The target is a KTSC domain-containing protein from Solirubrobacter.

Target sequence: MTTSTTSTRELAHRRNDGLDIRLLWDAETDRVRVALHDAKTGEGFEVEVGPGERALDVFHHPFAYAAFRDAARKRSREYAGAA

Starting nanobody, numbered sequentially along its chain: DVQLVESGGGVVQPGGSLRLSCVASGYPVSLAIMGWYRQAPGKEREKVAHILPSGGTYYADSAKGRFTISRDESKNTVYLQMNSLRPEDTAAYYCRALILEDNRRYWGQGTLVTVSS

Structure prediction before any mutation:
């Protein structure tokens, strides 16, 4: 889900092998996230930088952090579904 | 060990000017998102201005045209120049650093600004 561009500030940007990776700060919510867009597939994802996480680590390893988030979400849905 | 110390607050008449200073130690101000916030008695803390590492600036509507955020990298200091002050600008003013390297927020202790006749 994309956020409003009015309050969003791009802090860093890198491109590699068709991947467009941006470090973003939302000045109104004070949240930091990493957005990845794959020009080859047209797909992408976003990962929020959480409390205690280093923003540059997420920026340099977006796939690893996205996989961790996805695994955590799947476990939460399984528990809620079992209820 | 990041520390921020604000100064320059005081009592001023409406229409007057003040310059606030925020001296940082432990991290370069040019590598952080630096901001000024304020909190009036009985109100929530609100953003006044910020300056990005790139030098890009932002001002809240209440501050546009009257306040200017700037920095001096050689003194590792961020400023807020406040002109045409109004009674509603009366507040404690706080400097904040958001350090991108660790996603941490550091606050100063604040400096009091009182605008009254």
């Amino acid at each position: 889900m994309t956020t409003s561009t009015t309050s969003t500030r791009e802090l860093a940007h890198r491109r590699n092998d068709g991947l467009d990776i941006r470090l973003l700060w939302d000045a109104e919510t004070d949240r930091v996230r990493v957005a990845l867009h794959d020009a080859k597939t047209g797909e992408g994802f976003e990962v929020e930088v959480g409390p205690g996480e280093r923003a540059l680590d997420v920026f340099h390893h977006p796939f690893a952090y996205a996989a961790f988030r996805d695994a955590a979400r799947k476990r939460s849905r399984e528990y809620a579904g079992a209820a | 060990d990041v520390q921020l110390v604000e100064s320059g607050g005081g009592v001023v008449q409406p229409g007057g000017s003040l310059r606030l200073s925020c001296v940082a130690s432990g991290y370069p101000v040019s590598l952080a998102i630096m901001g000024w916030y304020r909190q009036a008695p009985g109100k929530e803390r609100e953003k006044v201005a910020h300056i990005l590492p790139s030098g890009g600036t932002y001002y809240a509507d209440s501050a546009k045209g009257r306040f200017t955020i700037s920095r001096d990298e050689s003194k590792n200091t961020v400023y807020l120049q406040m002109n045409s002050l109004r009674p509603e600008d009366t507040a404690a003013y706080y400097c904040r650093a958001l350090i991108l390297e660790d996603n941490r927020r550091y606050w100063g202790q604040g400096t009091l600004v009182t605008v009254s006749s």

All structures and binding effects here are computed predictions, not measurements.

## Design 1

Problem: The binder's Tyr58 in CDR2 grazes target Arg9, and Asp102 in CDR3 grazes target Glu53 and Arg54. Indicate whether Y58V+D102N raises, lowers or preserves predicted binding.

Solution: Raises it, and this becomes the working design. Val58 packs against target Arg9, while Asn102 brushes target Gly52 and Glu53. Framework Lys47 gains packing on target Ala27 and Glu28 and a salt bridge to the latter, though binder Leu98 loses its packing on target Trp25. Closer packing or less negative charge near Glu53 may help, but neither swap is tested alone.

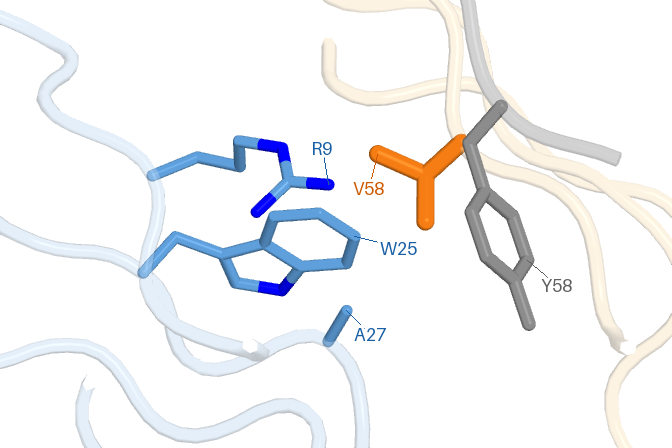
Y58V beside target Arg9, Trp25 and Ala27, with the old side chain gray, the new one orange and target residues blue. The close-ups each come from a single predicted structure, whose polar contacts are dashed; the text follows the consensus of the predictions, so the two can differ.

## Design 2

Problem: Glu101 in CDR3 now forms a salt bridge with target Arg54. I'd welcome your opinion on whether E101D pushes predicted affinity up or down.

Solution: Up, so the working design takes this swap. The shorter Asp101 only skims target Glu53 and Arg54, and binder Leu52 loses its packing on target Leu11. These contacts do not explain the gain.

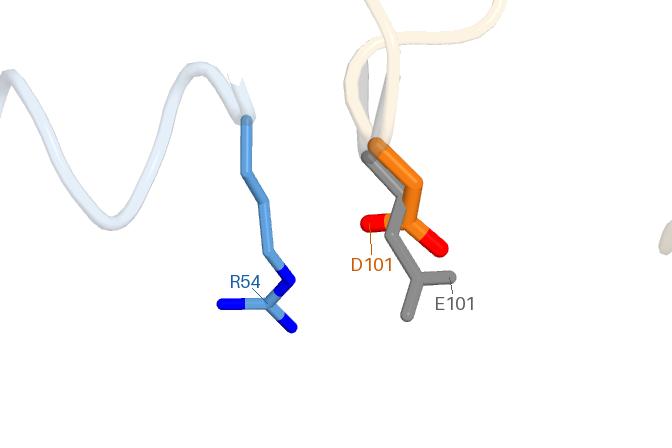
E101D beside target Arg54.

## Design 3

Problem: Leu52 in CDR2 packs against target Arg9 and Trp25. Leu100 in CDR3 rests on target Leu11, Val32 and Ala55, with a backbone hydrogen bond to Ala55. Can I order L52I+L100N without worrying about losing binding?

Solution: No, predicted binding drops sharply, and no reliable pose emerges. Polar asparagine probably suits that hydrophobic patch poorly, though isoleucine's different branching may also matter.

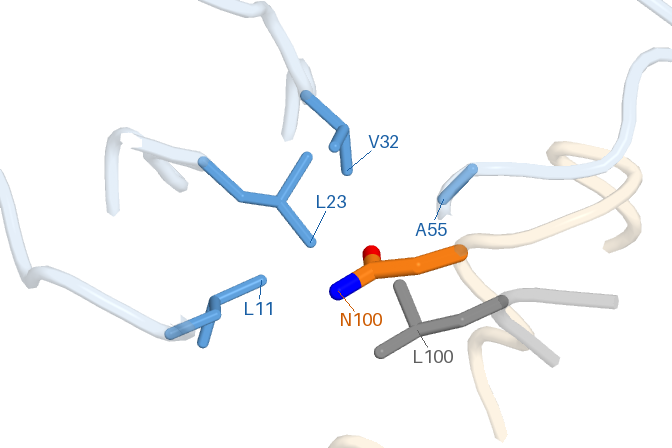
L100N laid onto the earlier pose, near target Leu11, Val32 and Ala55.

## Design 4

Problem: The binder's Leu52 lies against target Arg9 and Trp25. Does L52D raise, lower or preserve predicted binding?

Solution: Lowers it greatly. Asp52 forms a salt bridge with target Arg9 and packs on Leu11, but no longer on Trp25. The new charge pair apparently cannot replace nonpolar contact with the tryptophan ring.

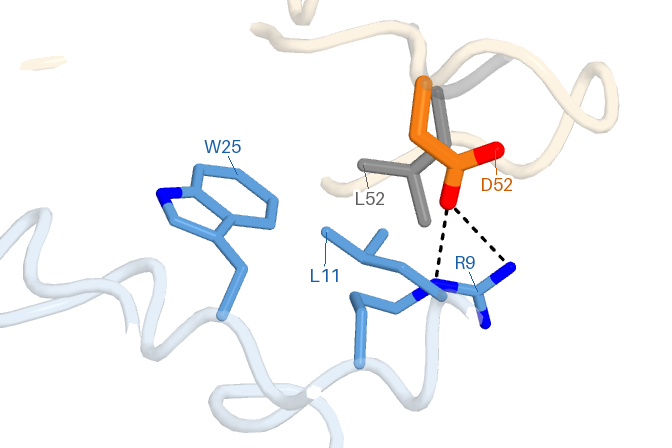
L52D among target Arg9, Leu11 and Trp25.

## Design 5

Problem: In CDR3, Arg96 makes a salt bridge with target Asp30, Leu98 lightly touches target Trp25, Asp30 and Val32, and Asp101 skims target Glu53 and Arg54. Would you expect R96N+L98F+D101Q to push affinity up or down?

Solution: Far down, with the predicted placement left uncertain. Neutral Asn96 cannot keep the salt bridge, a plausible cause, although the bulkier Phe98 and uncharged Gln101 may contribute.

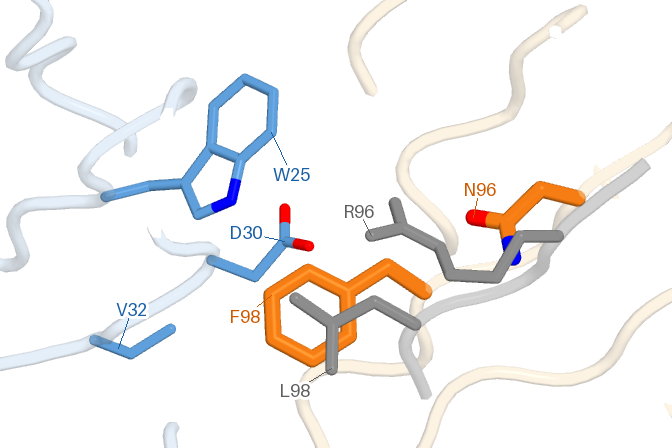
L98F and R96N near target Trp25, Asp30 and Val32.

## Design 6

Problem: Ile33 in CDR1 packs on target Leu11 and Trp25, and binder Val58 on target Arg9. Asn103 in CDR3 hydrogen-bonds to the backbone of target Val49 and Gly50, packs on Val49, and makes a backbone-to-backbone bond with target Glu53. Can I order I33L+V58A+N103S and expect to keep binding?

Solution: No, the prediction is much weaker and gives no dependable pose. Serine may be too short for asparagine's hydrogen bonds, but the other swaps alter packing too.

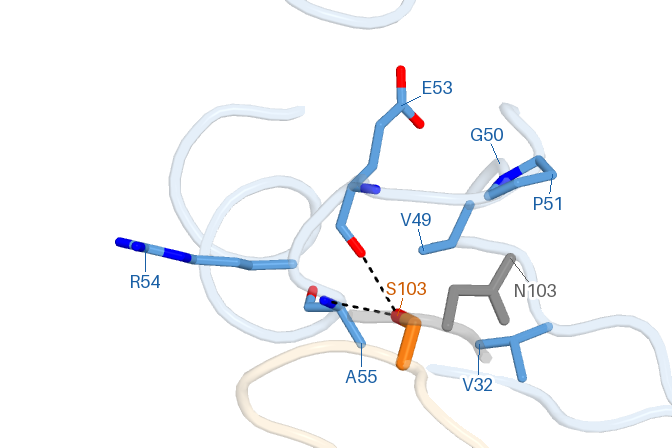
N103S near target Val49, Gly50 and Glu53.

## Design 7

Problem: His50 in CDR2 packs against target Trp25, while binder Asn103 bonds to the backbone of target Val49, Gly50 and Glu53. Indicate what H50W+N103D does to predicted binding.

Solution: Lowers it severely, and the complex cannot be modelled with confidence. Tryptophan may crowd Trp25, and aspartate lacks the amide group that donates hydrogen bonds to backbone carbonyls. Either could be responsible.

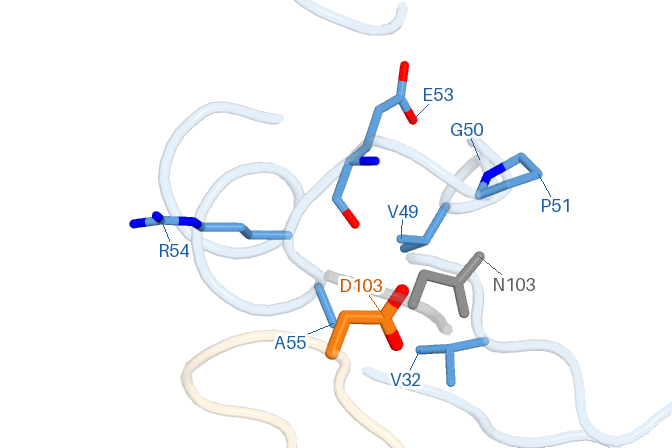
N103D near target Val49, Gly50 and Glu53.

## Design 8

Problem: The binder's Arg96 pairs with target Asp30, Asp101 skims target Glu53 and Arg54, and Arg104 in CDR3 grazes target Gly52. In your opinion, does R96M+D101E+R104Y move predicted affinity up or down?

Solution: Down, by a lot. Met96 hardly touches target Asp30, and Glu101 stays in faint contact. Tyr104 packs on target Pro51 and Gly52, while binder Tyr37 gains a hydrogen bond to Asp30 and Arg105 packs against it. These additions seem not to offset losing the salt bridge and undoing E101D.

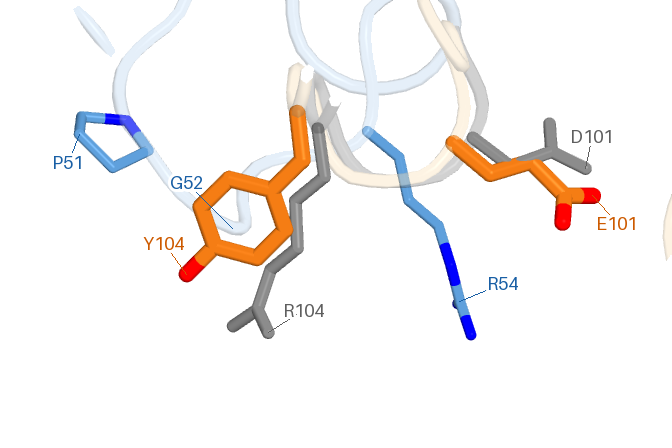
D101E and R104Y beside target Pro51, Gly52 and Arg54.

## Design 9

Problem: The binder's Leu52 packs on target Arg9 and Trp25, and Asn102 shares a backbone hydrogen bond with target Gly52. Is L52Y+N102R safe to order without losing binding?

Solution: No, predicted binding falls steeply, with no trustworthy pose. Both replacements are larger and may not fit, but their effects cannot be separated.

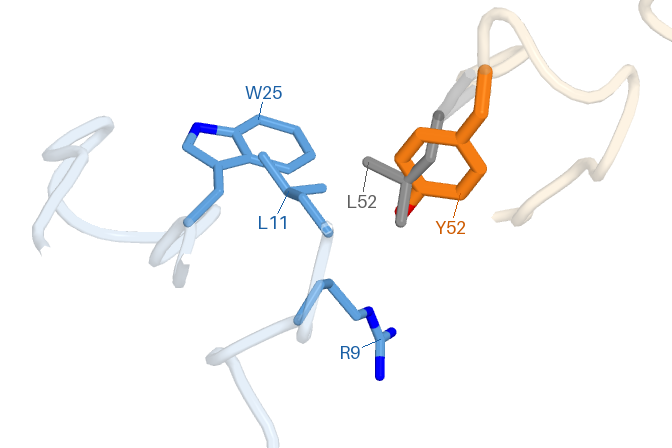
L52Y among target Arg9, Leu11 and Trp25.

## Design 10

Problem: The binder's His50 packs on target Trp25, Ile99 in CDR3 has no consistent target contact, and Arg104 grazes target Gly52. Indicate whether H50T+I99V+R104Y raises, lowers or preserves predicted binding.

Solution: Raises it, and all three swaps enter the working design. Thr50 still packs on target Trp25, Val99 makes no lasting contact, and Tyr104 lies against target Pro51 and Gly52. Binder Lys47 gains a hydrogen bond to target Ala27's backbone. Aromatic rings pack well on proline, so Tyr104 may help, but it also appears in design 8 and is never introduced alone.

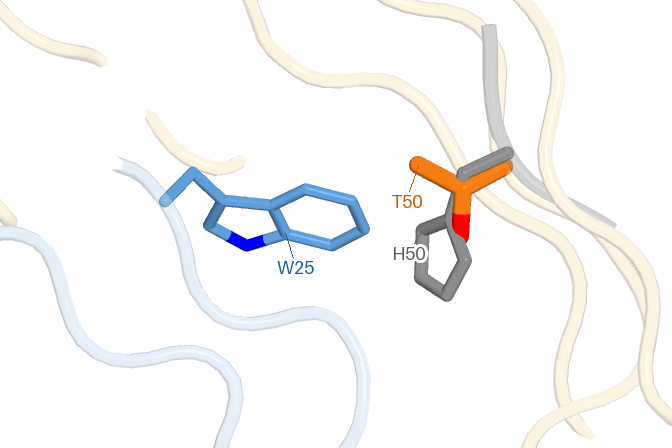
H50T beside target Trp25.

## Design 11

Problem: The binder's Ile33 packs on target Leu11 and Trp25, Leu100 on target Leu11 and Ala55, and Tyr104 on target Pro51 and Gly52. Leu100 also bonds to Ala55 through the backbone. Does I33L+L100F+Y104F push predicted affinity up or down?

Solution: Sharply down, leaving no convincing pose. All three replacements are hydrophobic, which suggests that shape, or possibly the tyrosine hydroxyl, matters as well.

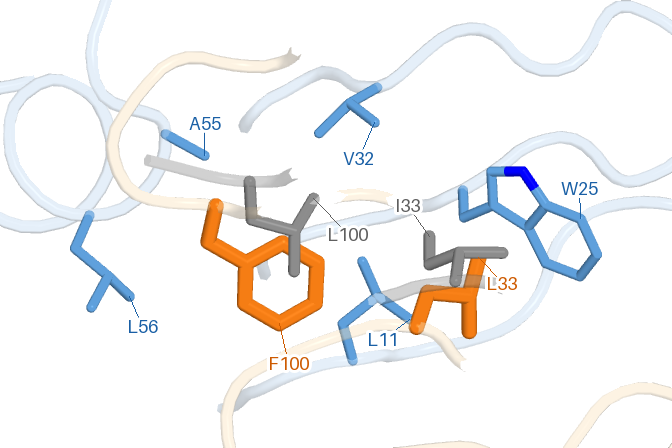
L100F and I33L near target Leu11, Trp25 and Ala55.

## Design 12

Problem: The binder's Ile33 and Leu52 both pack on target Leu11 and Trp25, and Leu52 also meets target Arg9. Can I order I33K+L52G without worrying about binding?

Solution: No, a large loss is predicted, and the pose is unresolved. Lysine brings charge to a hydrophobic patch while glycine removes a side chain, so both probably undermine the packing.

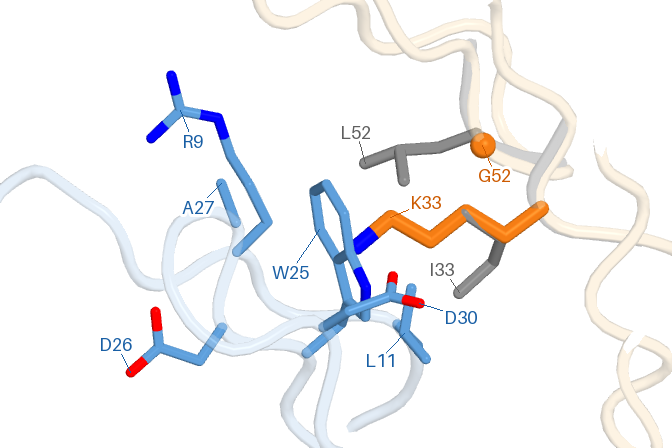
L52G and I33K laid onto the earlier pose, near target Arg9, Leu11 and Trp25.

## Design 13

Problem: The binder's Arg96 pairs with target Asp30, Leu100 sits on target Leu11 and Ala55, and Asn102 packs on target Gly52 and bonds to its backbone. Does R96T+L100F+N102I raise, lower or preserve predicted binding?

Solution: Lowers it drastically, with no reliable placement. Threonine cannot form the salt bridge, and the other swaps reshape the loop's contact surface, so no single cause stands out.

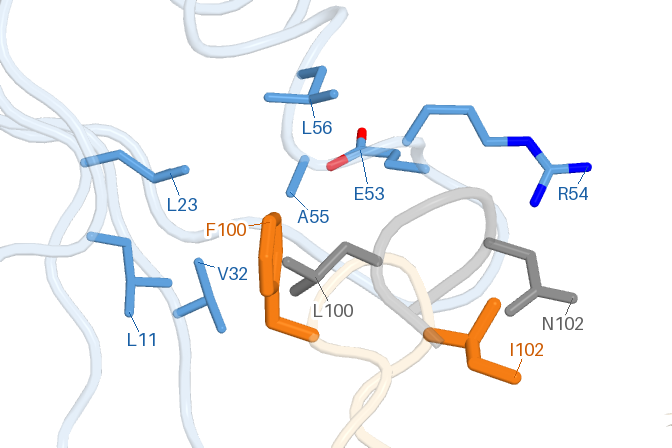
L100F and N102I near target Leu11, Arg54 and Ala55.

## Design 14

Problem: The binder's Arg96 forms its salt bridge with target Asp30, and Asn102 lies against target Gly52. I'd welcome your view on whether R96T+N102S sends predicted affinity up or down.

Solution: Far down, and the pose is uncertain. Every design that replaces Arg96 does much worse, suggesting that its charge matters, although other swaps always accompany it.

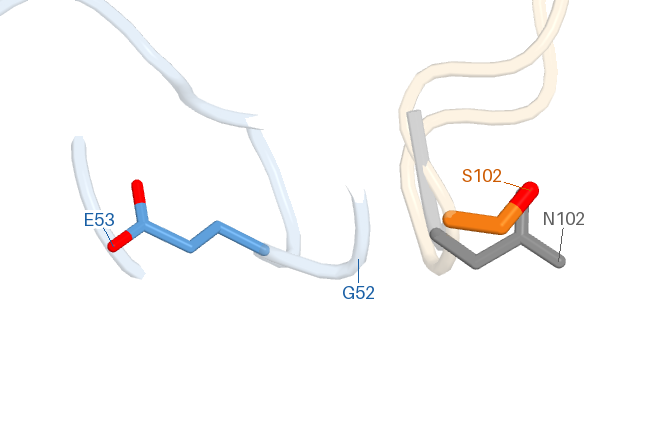
N102S beside target Gly52 and Glu53.

## Design 15

Problem: The binder's Tyr104 packs on target Pro51 and Gly52. Arg105 in CDR3 makes both a salt bridge and a hydrogen bond to the backbone of target Asp30. Can I order Y104H+R105H without losing binding?

Solution: No, binding is predicted to drop. His104 has no stable contact, and His105 merely packs on target Asp30, though binder Tyr37 gains a hydrogen bond there. Histidine, smaller and mostly neutral, seems a poor substitute at one or both sites.

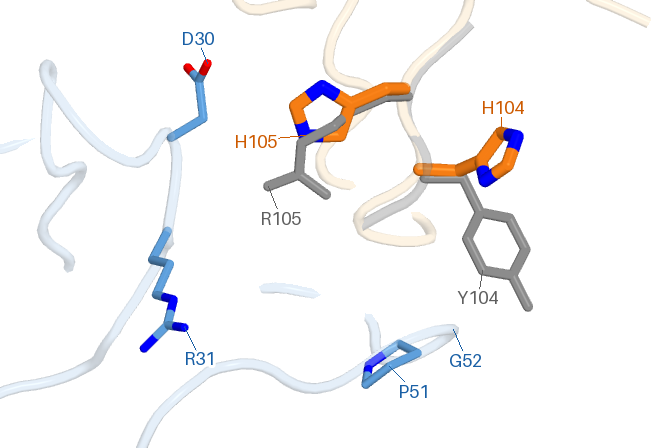
R105H and Y104H near target Asp30, Pro51 and Gly52.

## Design 16

Problem: The binder's Ile33 rests on target Leu11 and Trp25, Tyr104 rests on target Pro51 and Gly52, and Arg105 pairs with target Asp30. Indicate how I33L+Y104F+R105E affects predicted binding.

Solution: Lowers it greatly, without a credible pose. Glu105 would likely repel Asp30, but I33L and Y104F also appear in design 11, so charge reversal may not be the whole cause.

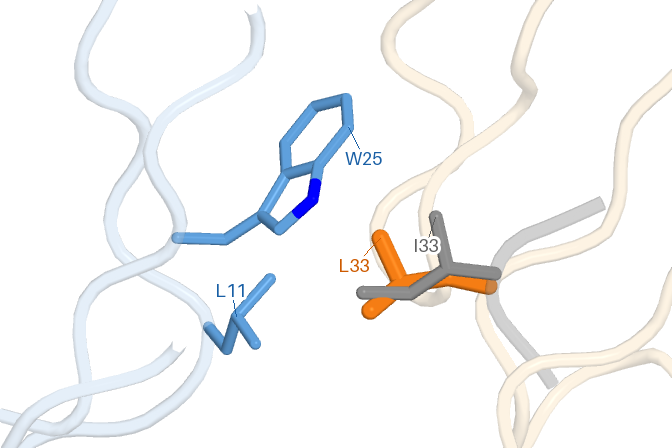
I33L beside target Leu11 and Trp25.

## Design 17

Problem: The binder's Ile33 packs against target Leu11 and Trp25. Do you think I33P pushes predicted affinity up or down?

Solution: Steeply down, with no dependable pose from this one swap. Proline may distort the backbone as well as reduce packing. Designs carrying leucine or lysine here also fare badly, consistent with a preference for isoleucine's shape.

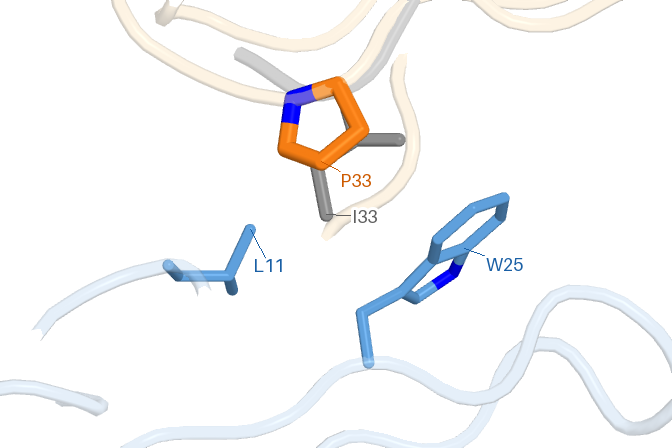
I33P laid onto the earlier pose, beside target Leu11 and Trp25.

## Design 18

Problem: The binder's Leu52 packs on target Arg9, Leu11 and Trp25. Asn103 packs on target Val49 and Gly50 and hydrogen-bonds to their backbone. Can I order L52F+N103Q and count on keeping binding?

Solution: No, predicted binding is far weaker and the placement doubtful. Each swap keeps the general chemistry but adds size, so one or both sites may have little spare room.

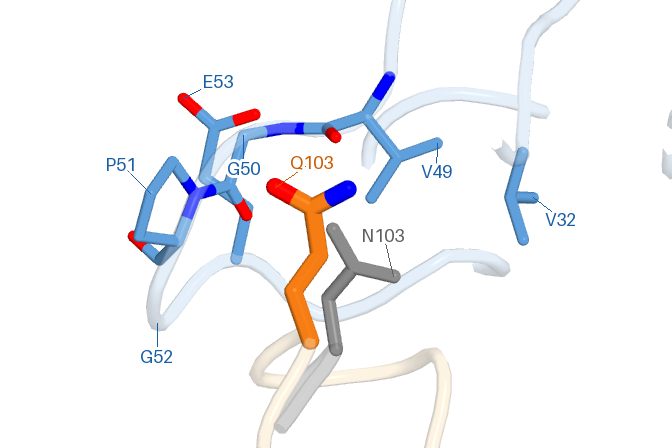
N103Q laid onto the earlier pose, near target Val49 and Gly50.

## Design 19

Problem: The binder's Asn102 packs on target Gly52 and shares a backbone hydrogen bond with it. Indicate whether N102L raises, lowers or preserves predicted binding.

Solution: Lowers it by a wide margin. Leu102 only brushes target Glu53 and Arg54. Binder Asp101 loses the salt bridge it makes with Arg54 in the working design, and Tyr104 slips off target Pro51. Since leucine has the same backbone bonding groups, asparagine's side chain probably helps set the loop's shape.

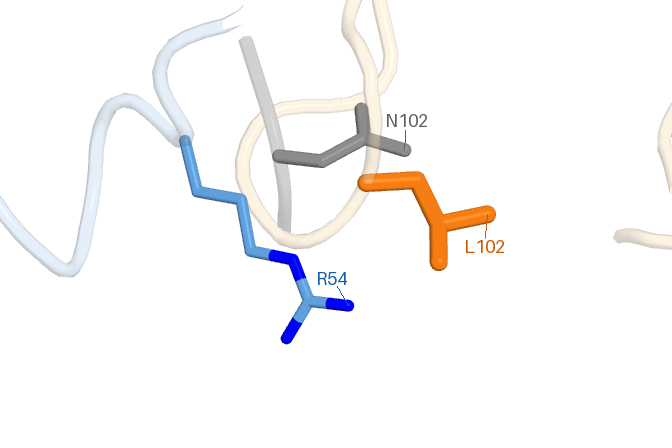
N102L beside target Arg54, with the old binder laid onto the new pose.

## What the target wants

The best overall is design 10, carrying H50T+Y58V+I99V+E101D+D102N+R104Y. Its predicted binding is far better than the starting nanobody's, and its modelled interface is moderately confident.

Final sequence: DVQLVESGGGVVQPGGSLRLSCVASGYPVSLAIMGWYRQAPGKEREKVATILPSGGTVYADSAKGRFTISRDESKNTVYLQMNSLRPEDTAAYYCRALVLDNNYRYWGQGTLVTVSS

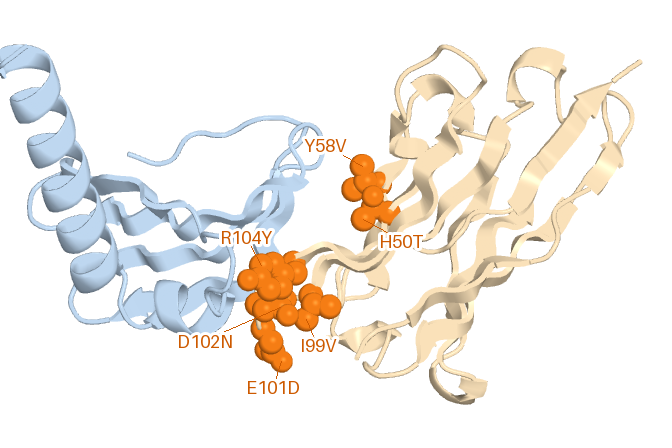
The final complex, with the target pale blue, the binder pale orange and side chains that differ from the start as orange spheres.

The predictions favor compact, largely nonpolar side chains over the target's strand residues Arg9, Leu11 and Trp25. The binder's Ile33 and Leu52 cover Leu11 and Trp25, Thr50 adds to Trp25, Val58 meets Arg9, and Leu100 spans Leu11 and target Ala55. They also favor positive charge facing target Asp30, supplied by Arg96 and Arg105, while framework Lys47 bonds to the backbone of target Ala27 and Glu28.

Along the target's loop from Val49 to Arg54, the preferred binder has Asp101 to pair with Arg54, small amides at 102 and 103 where CDR3 bonds to the target backbone, and tyrosine at 104 against Pro51 and Gly52.

The clearest things to avoid, each predicted from a single swap, are proline at binder position 33, aspartate at 52, leucine at 102 and a return to glutamate at 101. Combined swaps suggest, less firmly, avoiding bulky aromatics at 50, 52 and 100, any replacement of Asn103, and the loss of either arginine facing target Asp30.